A binder for bacterial holo-[acyl-carrier-protein] synthase faces a mixed chemical problem. The site is largely helical, with aromatic and aliphatic side chains lying among arginines, lysines and a few acids. The nanobody studied here has to cover the greasy surface while leaving those charges with water or a partner. All structures and outcomes below are computed, and none rests on a measurement.

Target sequence: MIYGVGIDLVKIERMKDVVDRWGRKFLERVFTKNEISYCYEKKNPYFSLAVRFAAKEALIKAIGSEVSVSLTDIEVINAANGRPVIKTAGRLEKFFEEKKIKQTALSLSHEKEYGIACIVLEK

Starting nanobody: QLQLVESGGGLVQAGGSLRLSCTASGSTWVMGWFRQGPGKEREFVAYIWSSDGGTYYADSVKGRFTISRDNAKNTLYLQMNSLKSEDTAVYYCAAIPLTALGLMEVWGKGTRVTVSS

This is the structural model for those sequences.
């Protein structure tokens, strides 16, 4: 049974502008240390940052406004096969347990100007 | 949509103090102050996180300026002490809203601060 679906589109240049303007401390409030480390291994980190932000926004859309979430409680990690997956923590993890959300499906894509994420939550 | 309304700008003597206010119509992840002096680019002043009150300041204002927030009133403050002529600028309130808007920054119209000698 599908609990919720979320999609989000983020302009990569906007991600760059916000990171440049608000600085490293903003980055650390949005992304986990692991996410920052992974993204900054890339020649252009803003592609990877943009799709990860889109993933966090898409998840928030999929669960609705029923729970307050810290963005660092949503972590995009790469599974052993290289596929992106969502890991939850804190209050969000408890919410998933309470609602019996058993699986997430995540897909990320980007093009020159945009990053996109789609998430499906299954009970 | 999130709206930001600044107030508190004015003329003040060097060494004096002034407090800026910014009222937000909705929830934010972060609110902050930026400023643009004559012939200069807009620069960061300070910001504060809504969740835990964590703050960060530009080096040029540390120890002189204090950012704070009244969560009940959704109002951001900037207490500016020991003002210098170099602090003369239009001060802009800025925020990133809590809603899913794809990192849409929101800006106020600005309030002018003039520091006279």
């Amino acid at each position: 049974m599908i609990y919720g679906v979320g999609i989000d589109l983020v302009k990569i240049e906007r991600m760059k502008d916000v990171v440049d303007r608000w600085g490293r401390k903003f980055l650390e409030r949005v992304f986990t240390k692991n996410e920052i480390s992974y993204c900054y291994e890339k020649k252009n980190p803003y592609f990877s940052l943009a799709v990860r932000f889109a993933a966090k926004e898409a998840l928030i859309k999929a669960i609705g406004s029923e729970v307050s979430v810290s963005l660092t409680d949503i972590e995009v990690i790469n599974a052993a096969n290289g596929r992106p997956v969502i890991k939850t923590a804190g209050r969000l993890e408890k919410f998933f347990e309470e609602k019996k959300i058993k699986q997430t499906a995540l897909s990320l894509s980007h093009e020159k100007e945009y990053g996109i994420a789609c998430i499906v939550l299954e009970k | 949509q999130l709206q930001l309304v600044e107030s508190g700008g004015g003329l003040v003597q060097a060494g004096g103090s002034l407090r800026l206010s910014c009222t937000a119509s909705g929830s934010t992840w972060v609110m902050g102050w930026f400023r643009q002096g004559p012939g200069k680019e807009r620069e960061f002043v300070a910001y504060i996180w809504s969740s835990d009150g964590g703050t960060y300041y530009a080096d040029s204002v540390k120890g002189r300026f204090t950012i704070s927030r009244d969560n009940a009133k959704n109002t951001l403050y900037l207490q500016m002490n020991s003002l210098k002529s170099e602090d003369t600028a239009v001060y802009y309130c800025a925020a990133i809203p809590l809603t899913a808007l794809g990192l849409m920054e929101v800006w106020g119209k600005g309030t002018r601060v003039t520091v006279s000698s």

Numbering is sequential along each chain and follows no antibody scheme. Every swap is made in the nanobody, on the best design so far, called the current lead.

## Y56W

Binder Y56, which rests against target K25, becomes tryptophan. For Y56W, predicted binding to the target is steady, and the starting design remains the current lead. The indole meets the same lysine, while binder Y47 loses a hydrogen bond to the backbone of target F26. Either ring seems adequate for covering the lysine.

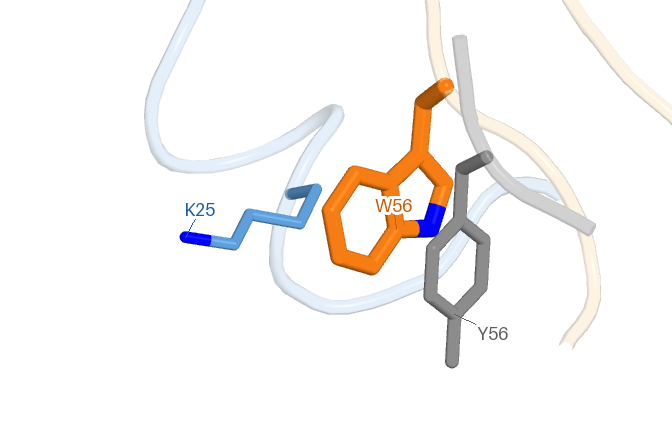
Y56W beside target K25, with the old side chain in gray, the new one in orange and the target in blue. Only one of the repeated predictions is pictured each time, with dashes for its possible hydrogen bonds; only those that persist from model to model count as bonds in the text.

## G32Y

Binder G32 only grazes target W22, and this mutant puts tyrosine there. The predicted consequence is greatly weakened binding. No reliable pose emerges, so the new contacts cannot be read. A plausible explanation is that the ring has no room where the binder closes around W22.

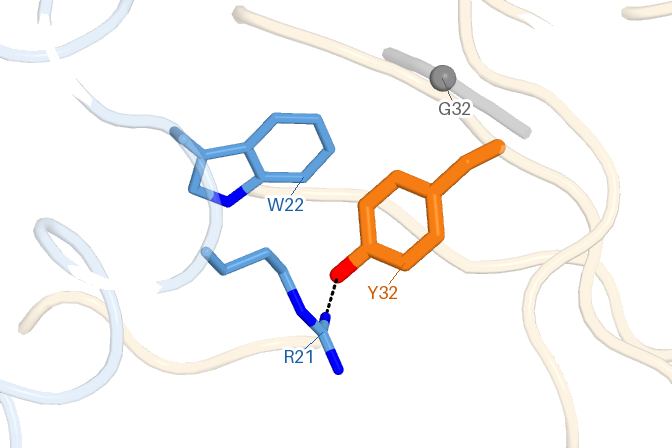
G32Y with target R21 and W22.

## L101T

Binder L101, in glancing contact with target R14 and E57, becomes threonine. The swap boosts predicted affinity and is carried forward. T101 only brushes E57, but elsewhere binder Y47 gains a hydrogen bond to the backbone of target W22, binder S51 gains one to target R29, and binder L103 meets target F26. A small polar residue may suit these charged surroundings and let the loop settle.

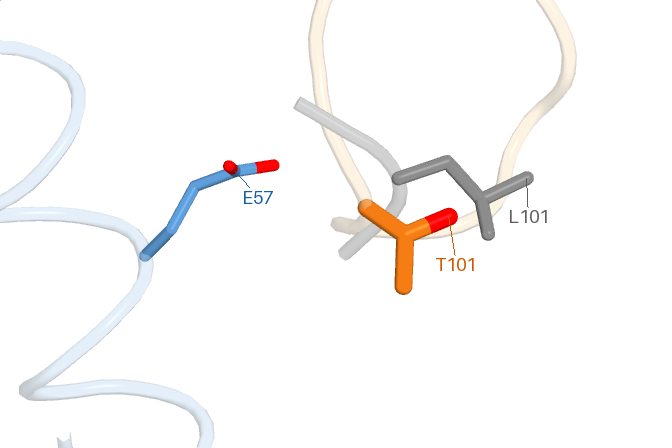
L101T next to target E57.

## A100G

Binder A100 now lightly touches target E57, and glycine removes its methyl group. In the modelled complex, A100G binds about as favorably as the current lead, so alanine stays. G100 skims target E57 and K61. The contacts that arrived with L101T disappear without evident cost, which cautions against crediting them for that gain.

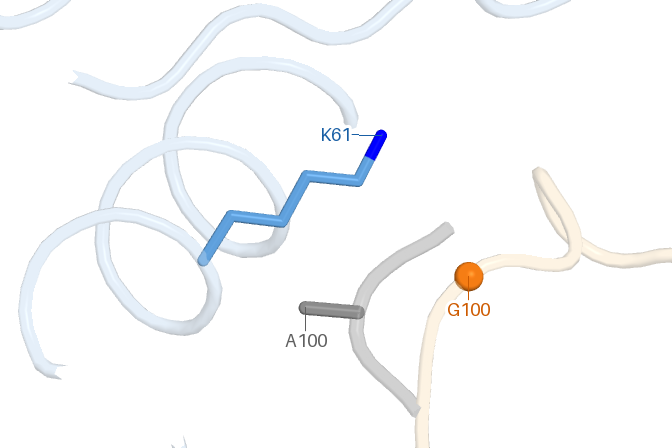
A100G near target K61, with the old binder laid onto the new pose.

## D52S

Binder D52 forms a salt bridge with target R29 and is swapped for serine. Next to the current lead, D52S is predicted to bind worse. Serine still hydrogen-bonds to R29, although neighboring binder S51 stops doing so. A neutral hydroxyl probably cannot replace the attraction between carboxylate and arginine.

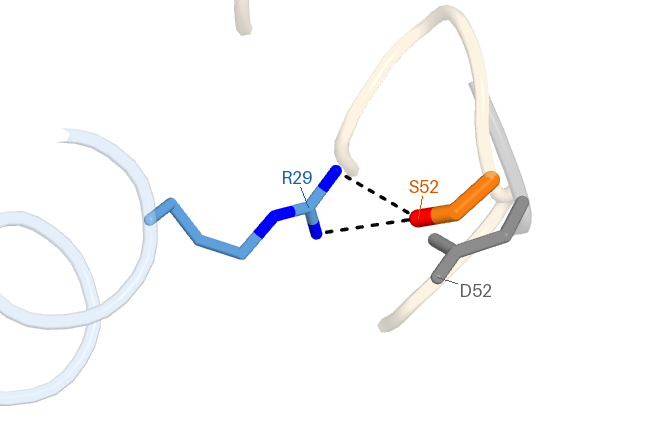
D52S facing target R29.

## A100K

Lysine replaces binder A100 at the fringe of target E57. For A100K, computed binding is higher, and the current lead becomes A100K+L101T. K100 lies against E57, while binder S51 loses its bond to target R29 and binder L103 leaves target F26. A polar side chain may suit this charged patch, though no salt bridge appears.

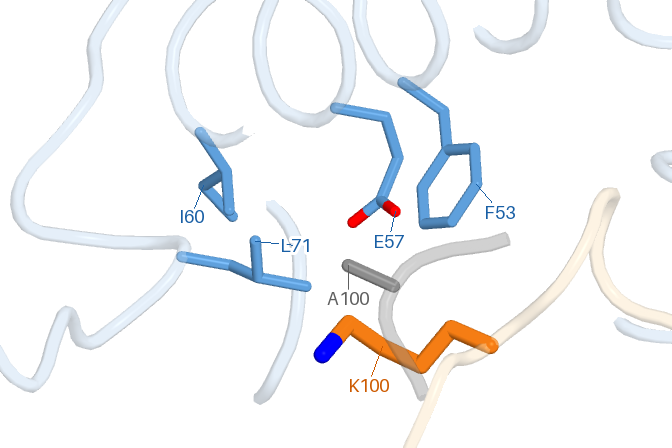
A100K among target F53, E57, I60 and L71.

## M104E

Binder M104, which leans on target R14, becomes glutamate. The expected consequence is weakened binding. E104 hardly reaches R14, and binder W29 loses contact with target V30. An acid near an arginine does not guarantee a salt bridge, and here it seems to give up packing for little return.

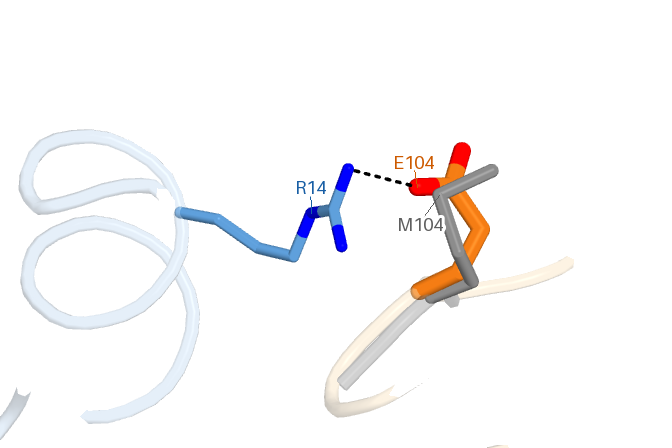
M104E beside target R14.

## K100M

Binder K100, lying against target E57, becomes methionine, which is similarly flexible but uncharged. The swap compromises predicted affinity, so lysine stays. M100 makes only faint contact with E57. Length alone apparently does not reproduce the benefit of lysine, which fits a preference for polarity here.

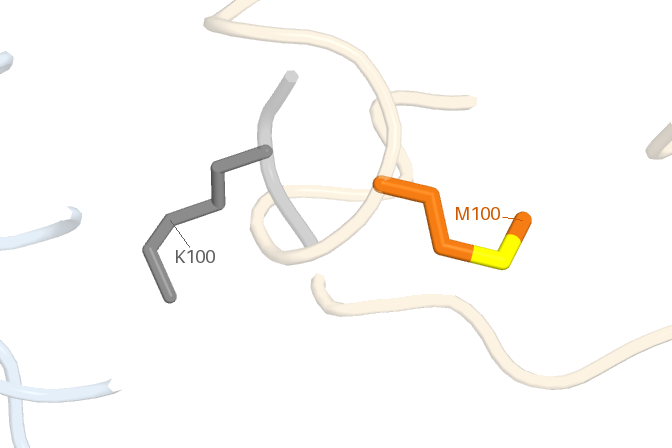
K100M, with the old binder laid onto the new pose and no target residue close enough to draw.

## L98K

Binder L98 has no lasting contact with the target and is swapped for lysine. In the modelled complex, L98K binds more favorably than the current lead, which now becomes L98K+A100K+L101T.

K98 finds no steady partner either, but contacts change around it. Binder W29 trades target F26 and V30 for I60, binder Y47 hydrogen-bonds to the backbone of target K25, binder K100 reaches target K61, and binder M104 leaves target R14. The benefit is probably indirect, perhaps through the way the loop sits.

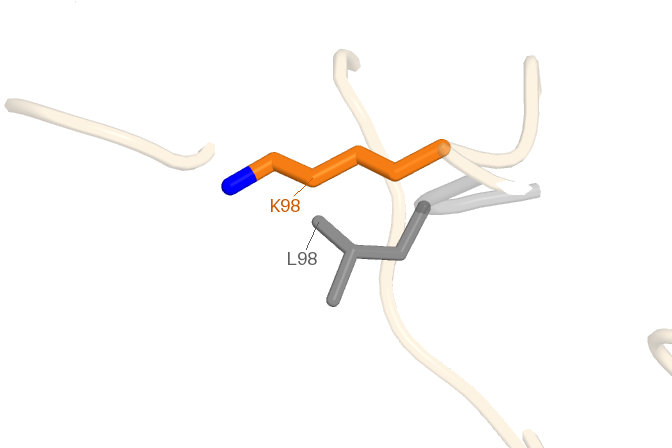
L98K, with no target residue close enough to draw.

## W29V

Binder W29, nestled against target I60 and L71, becomes valine. Next to the current lead, W29V is predicted to bind far worse. V29 keeps no stable contact, binder K100 leaves target K61, and the backbone of binder G102 loses its hydrogen bond to target E57. Valine is hydrophobic but seems too short to reach this patch, and the indole may also support the loop carrying G102.

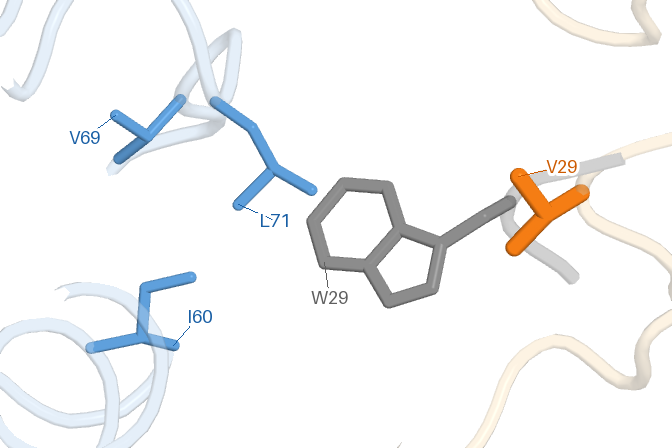
W29V with target I60, V69 and L71.

## W49F

Binder W49 presses against target F26 and R29, and this mutant substitutes phenylalanine. For W49F, predicted binding is much lower. F49 keeps both partners and adds target K25. Among other rearrangements, however, binder W29 leaves target I60, and binder Y47 and G102 lose their bonds to target K25 and E57, respectively. The smaller ring may keep its neighbors at the expense of fit elsewhere.

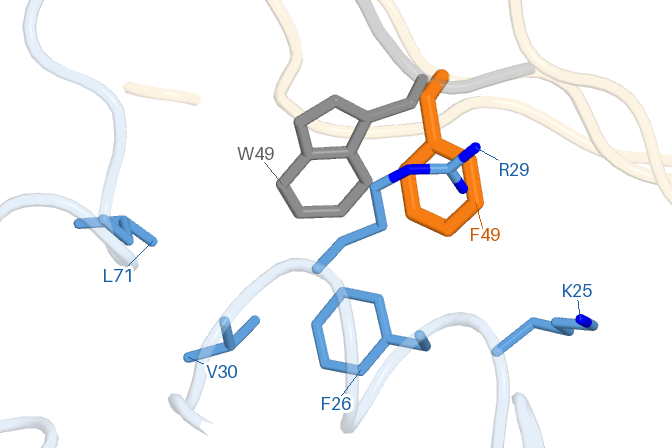
W49F among target K25, F26, R29, V30 and L71.

## A95G

Binder A95, at the edge of target W22, becomes glycine. The computed consequence is preserved binding, and the current lead is unchanged. G95 has the same marginal contact, suggesting that the methyl group contributes little to the interface.

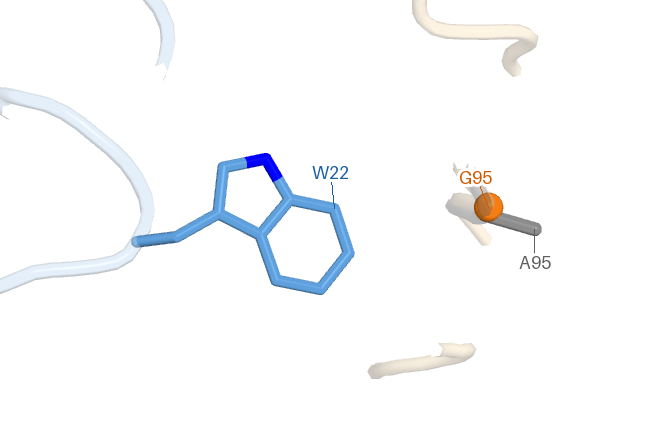
A95G near target W22.

## K100S

Binder K100, which now rests on target I60 and K61, becomes serine. The swap is predicted to spare affinity, and with no gain, lysine is retained. S100 keeps the contact with K61. At least with binder K98 present, position 100 seems to need neither length nor positive charge, and a small polar group serves.

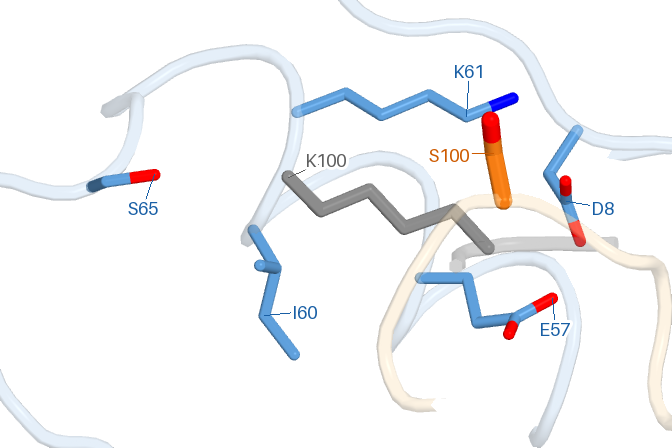
K100S with target D8, E57, I60, K61 and S65.

## I96V

Binder I96 sits against target W22 and F26, and valine shortens it by one carbon. In the modelled complex, I96V binds about as favorably as the current lead and is not adopted. V96 holds both aromatic partners, while backbone hydrogen bonds rearrange farther along the loop. Either branched hydrophobic residue appears to fill the space adequately.

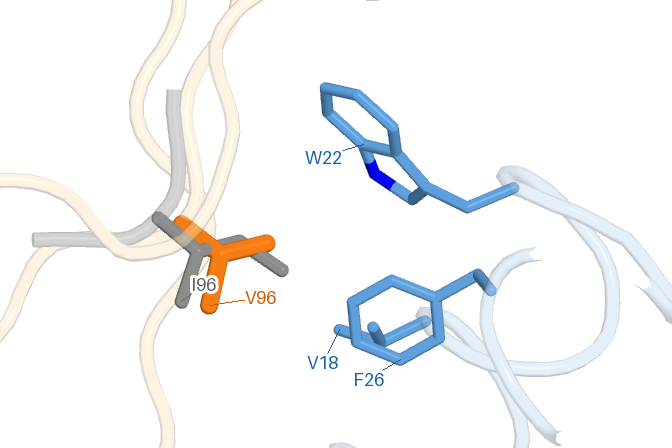
I96V against target V18, W22 and F26.

## D52W

Tryptophan replaces binder D52, the salt-bridge partner of target R29. Next to the current lead, D52W is expected to bind far worse. W52 lies against R29 without pairing its charge, and binder Y47 and G102 lose their bonds to target K25 and E57, respectively. As with serine, the missing acid probably matters, and added bulk may compound the loss.

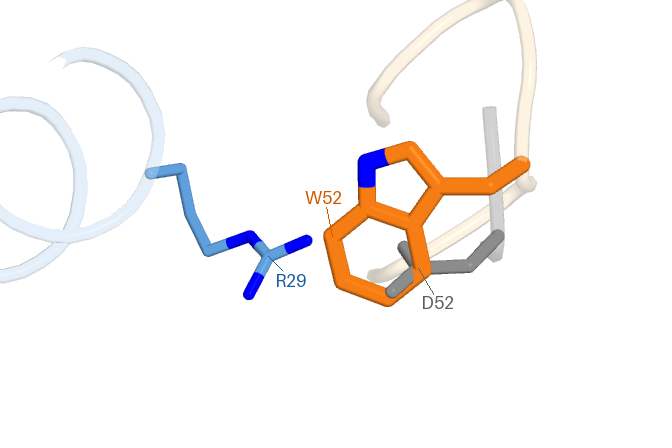
D52W beside target R29.

## G32F

Binder G32, just within reach of target W22, becomes phenylalanine. For G32F, predicted binding is much lower, and the nanobody cannot be placed with confidence. Since this ring fares like tyrosine, bulk is a likelier cause than the tyrosine hydroxyl.

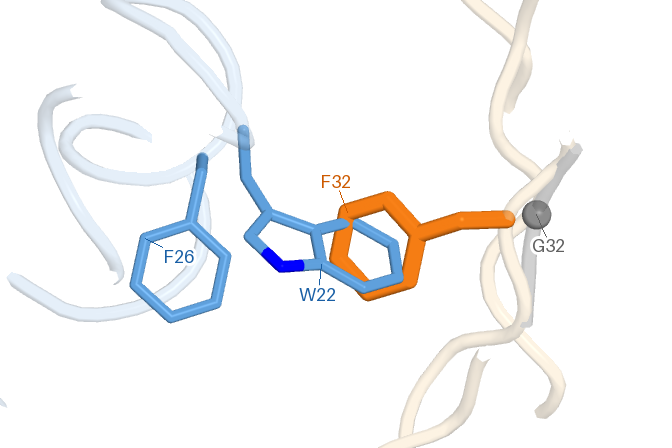
G32F with target W22 and F26, the mutant laid onto the earlier design's pose.

## G32R

The same binder glycine near target W22 is swapped for flexible, charged arginine. The modelled consequence is sharply weakened binding, again without a trustworthy pose. Repulsion from target R21 could contribute, but lack of space is the simplest inference covering all three replacements.

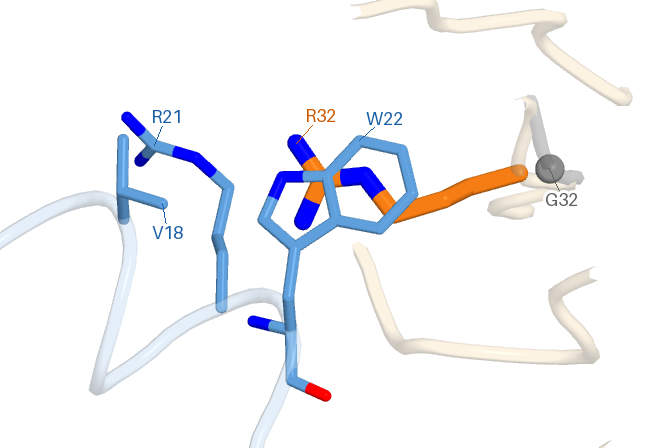
G32R with target V18, R21 and W22, the mutant laid onto the earlier design's pose.

## W49D

Aspartate replaces binder W49, which covers target F26 and R29. The swap severely compromises predicted affinity. D49 forms salt bridges with target K25 and R29, but the pose shifts and binder W29 leaves target I60 and L71. The new charge pairs apparently cannot repay the lost hydrophobic packing.

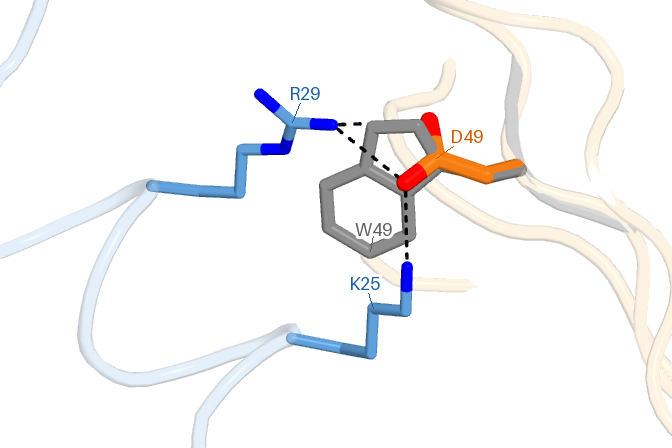
W49D with target K25 and R29, the old binder laid onto the new pose.

## W49E

Glutamate, a longer acid, takes the place of binder W49 against target F26 and R29. Next to the current lead, W49E is predicted to bind far worse. E49 pairs with R29 but no longer covers F26, while binder W29 leaves target I60 and binder L103 leaves target R14. Together, the swaps here suggest that the size and shape of the indole matter more than charge pairing.

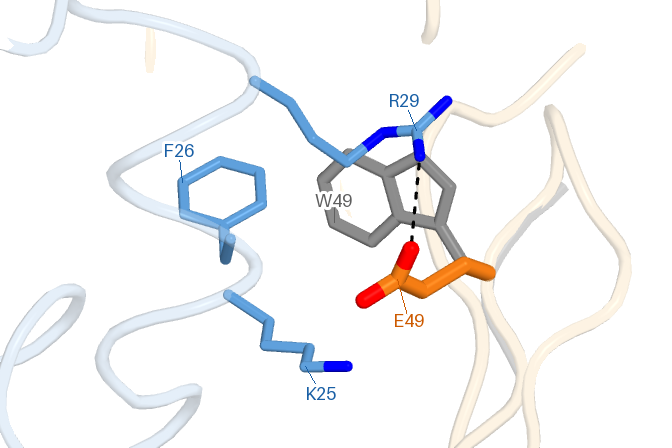
W49E with target K25, F26 and R29.

## The resulting design

The best design is L98K+A100K+L101T, predicted to bind far better than the start, with a confidently modelled interface.

Final nanobody: QLQLVESGGGLVQAGGSLRLSCTASGSTWVMGWFRQGPGKEREFVAYIWSSDGGTYYADSVKGRFTISRDNAKNTLYLQMNSLKSEDTAVYYCAAIPKTKTGLMEVWGKGTRVTVSS

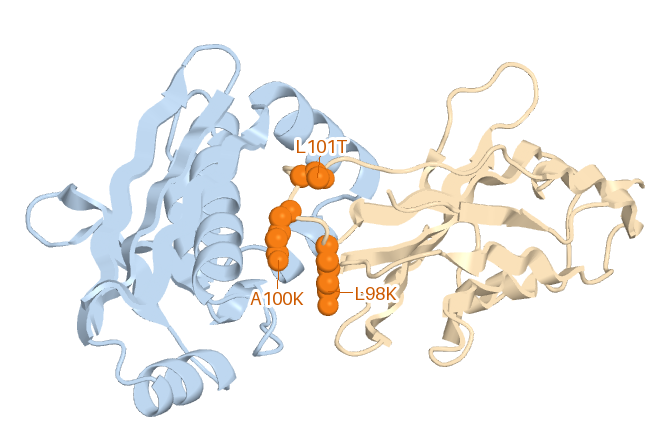
The whole final complex, with the target in pale blue, the binder in pale orange and the side chains of L98K+A100K+L101T as orange spheres.

## What this target wants

The predictions favor tryptophan at binder position 29, reaching target I60 and L71, and at 49, covering target F26 and R29. They also favor aspartate at 52 to pair with that arginine. Near target W22, they favor glycine at binder position 32 and accept isoleucine or valine at 96. Binder F34, Y47, L103, E105 and W107 also line the modelled interface, but no swap tests them.

In the binder's long loop, the predictions prefer lysine at 98 and threonine at 101 to leucine, a polar residue such as lysine or serine at 100, and methionine to glutamate at 104. Positions 56 and 95 tolerate the conservative swaps tried. The predictions argue against adding bulk at 32, shrinking either tryptophan, removing the acid at 52, or trading hydrophobic packing for an acid merely because a target arginine or lysine is close.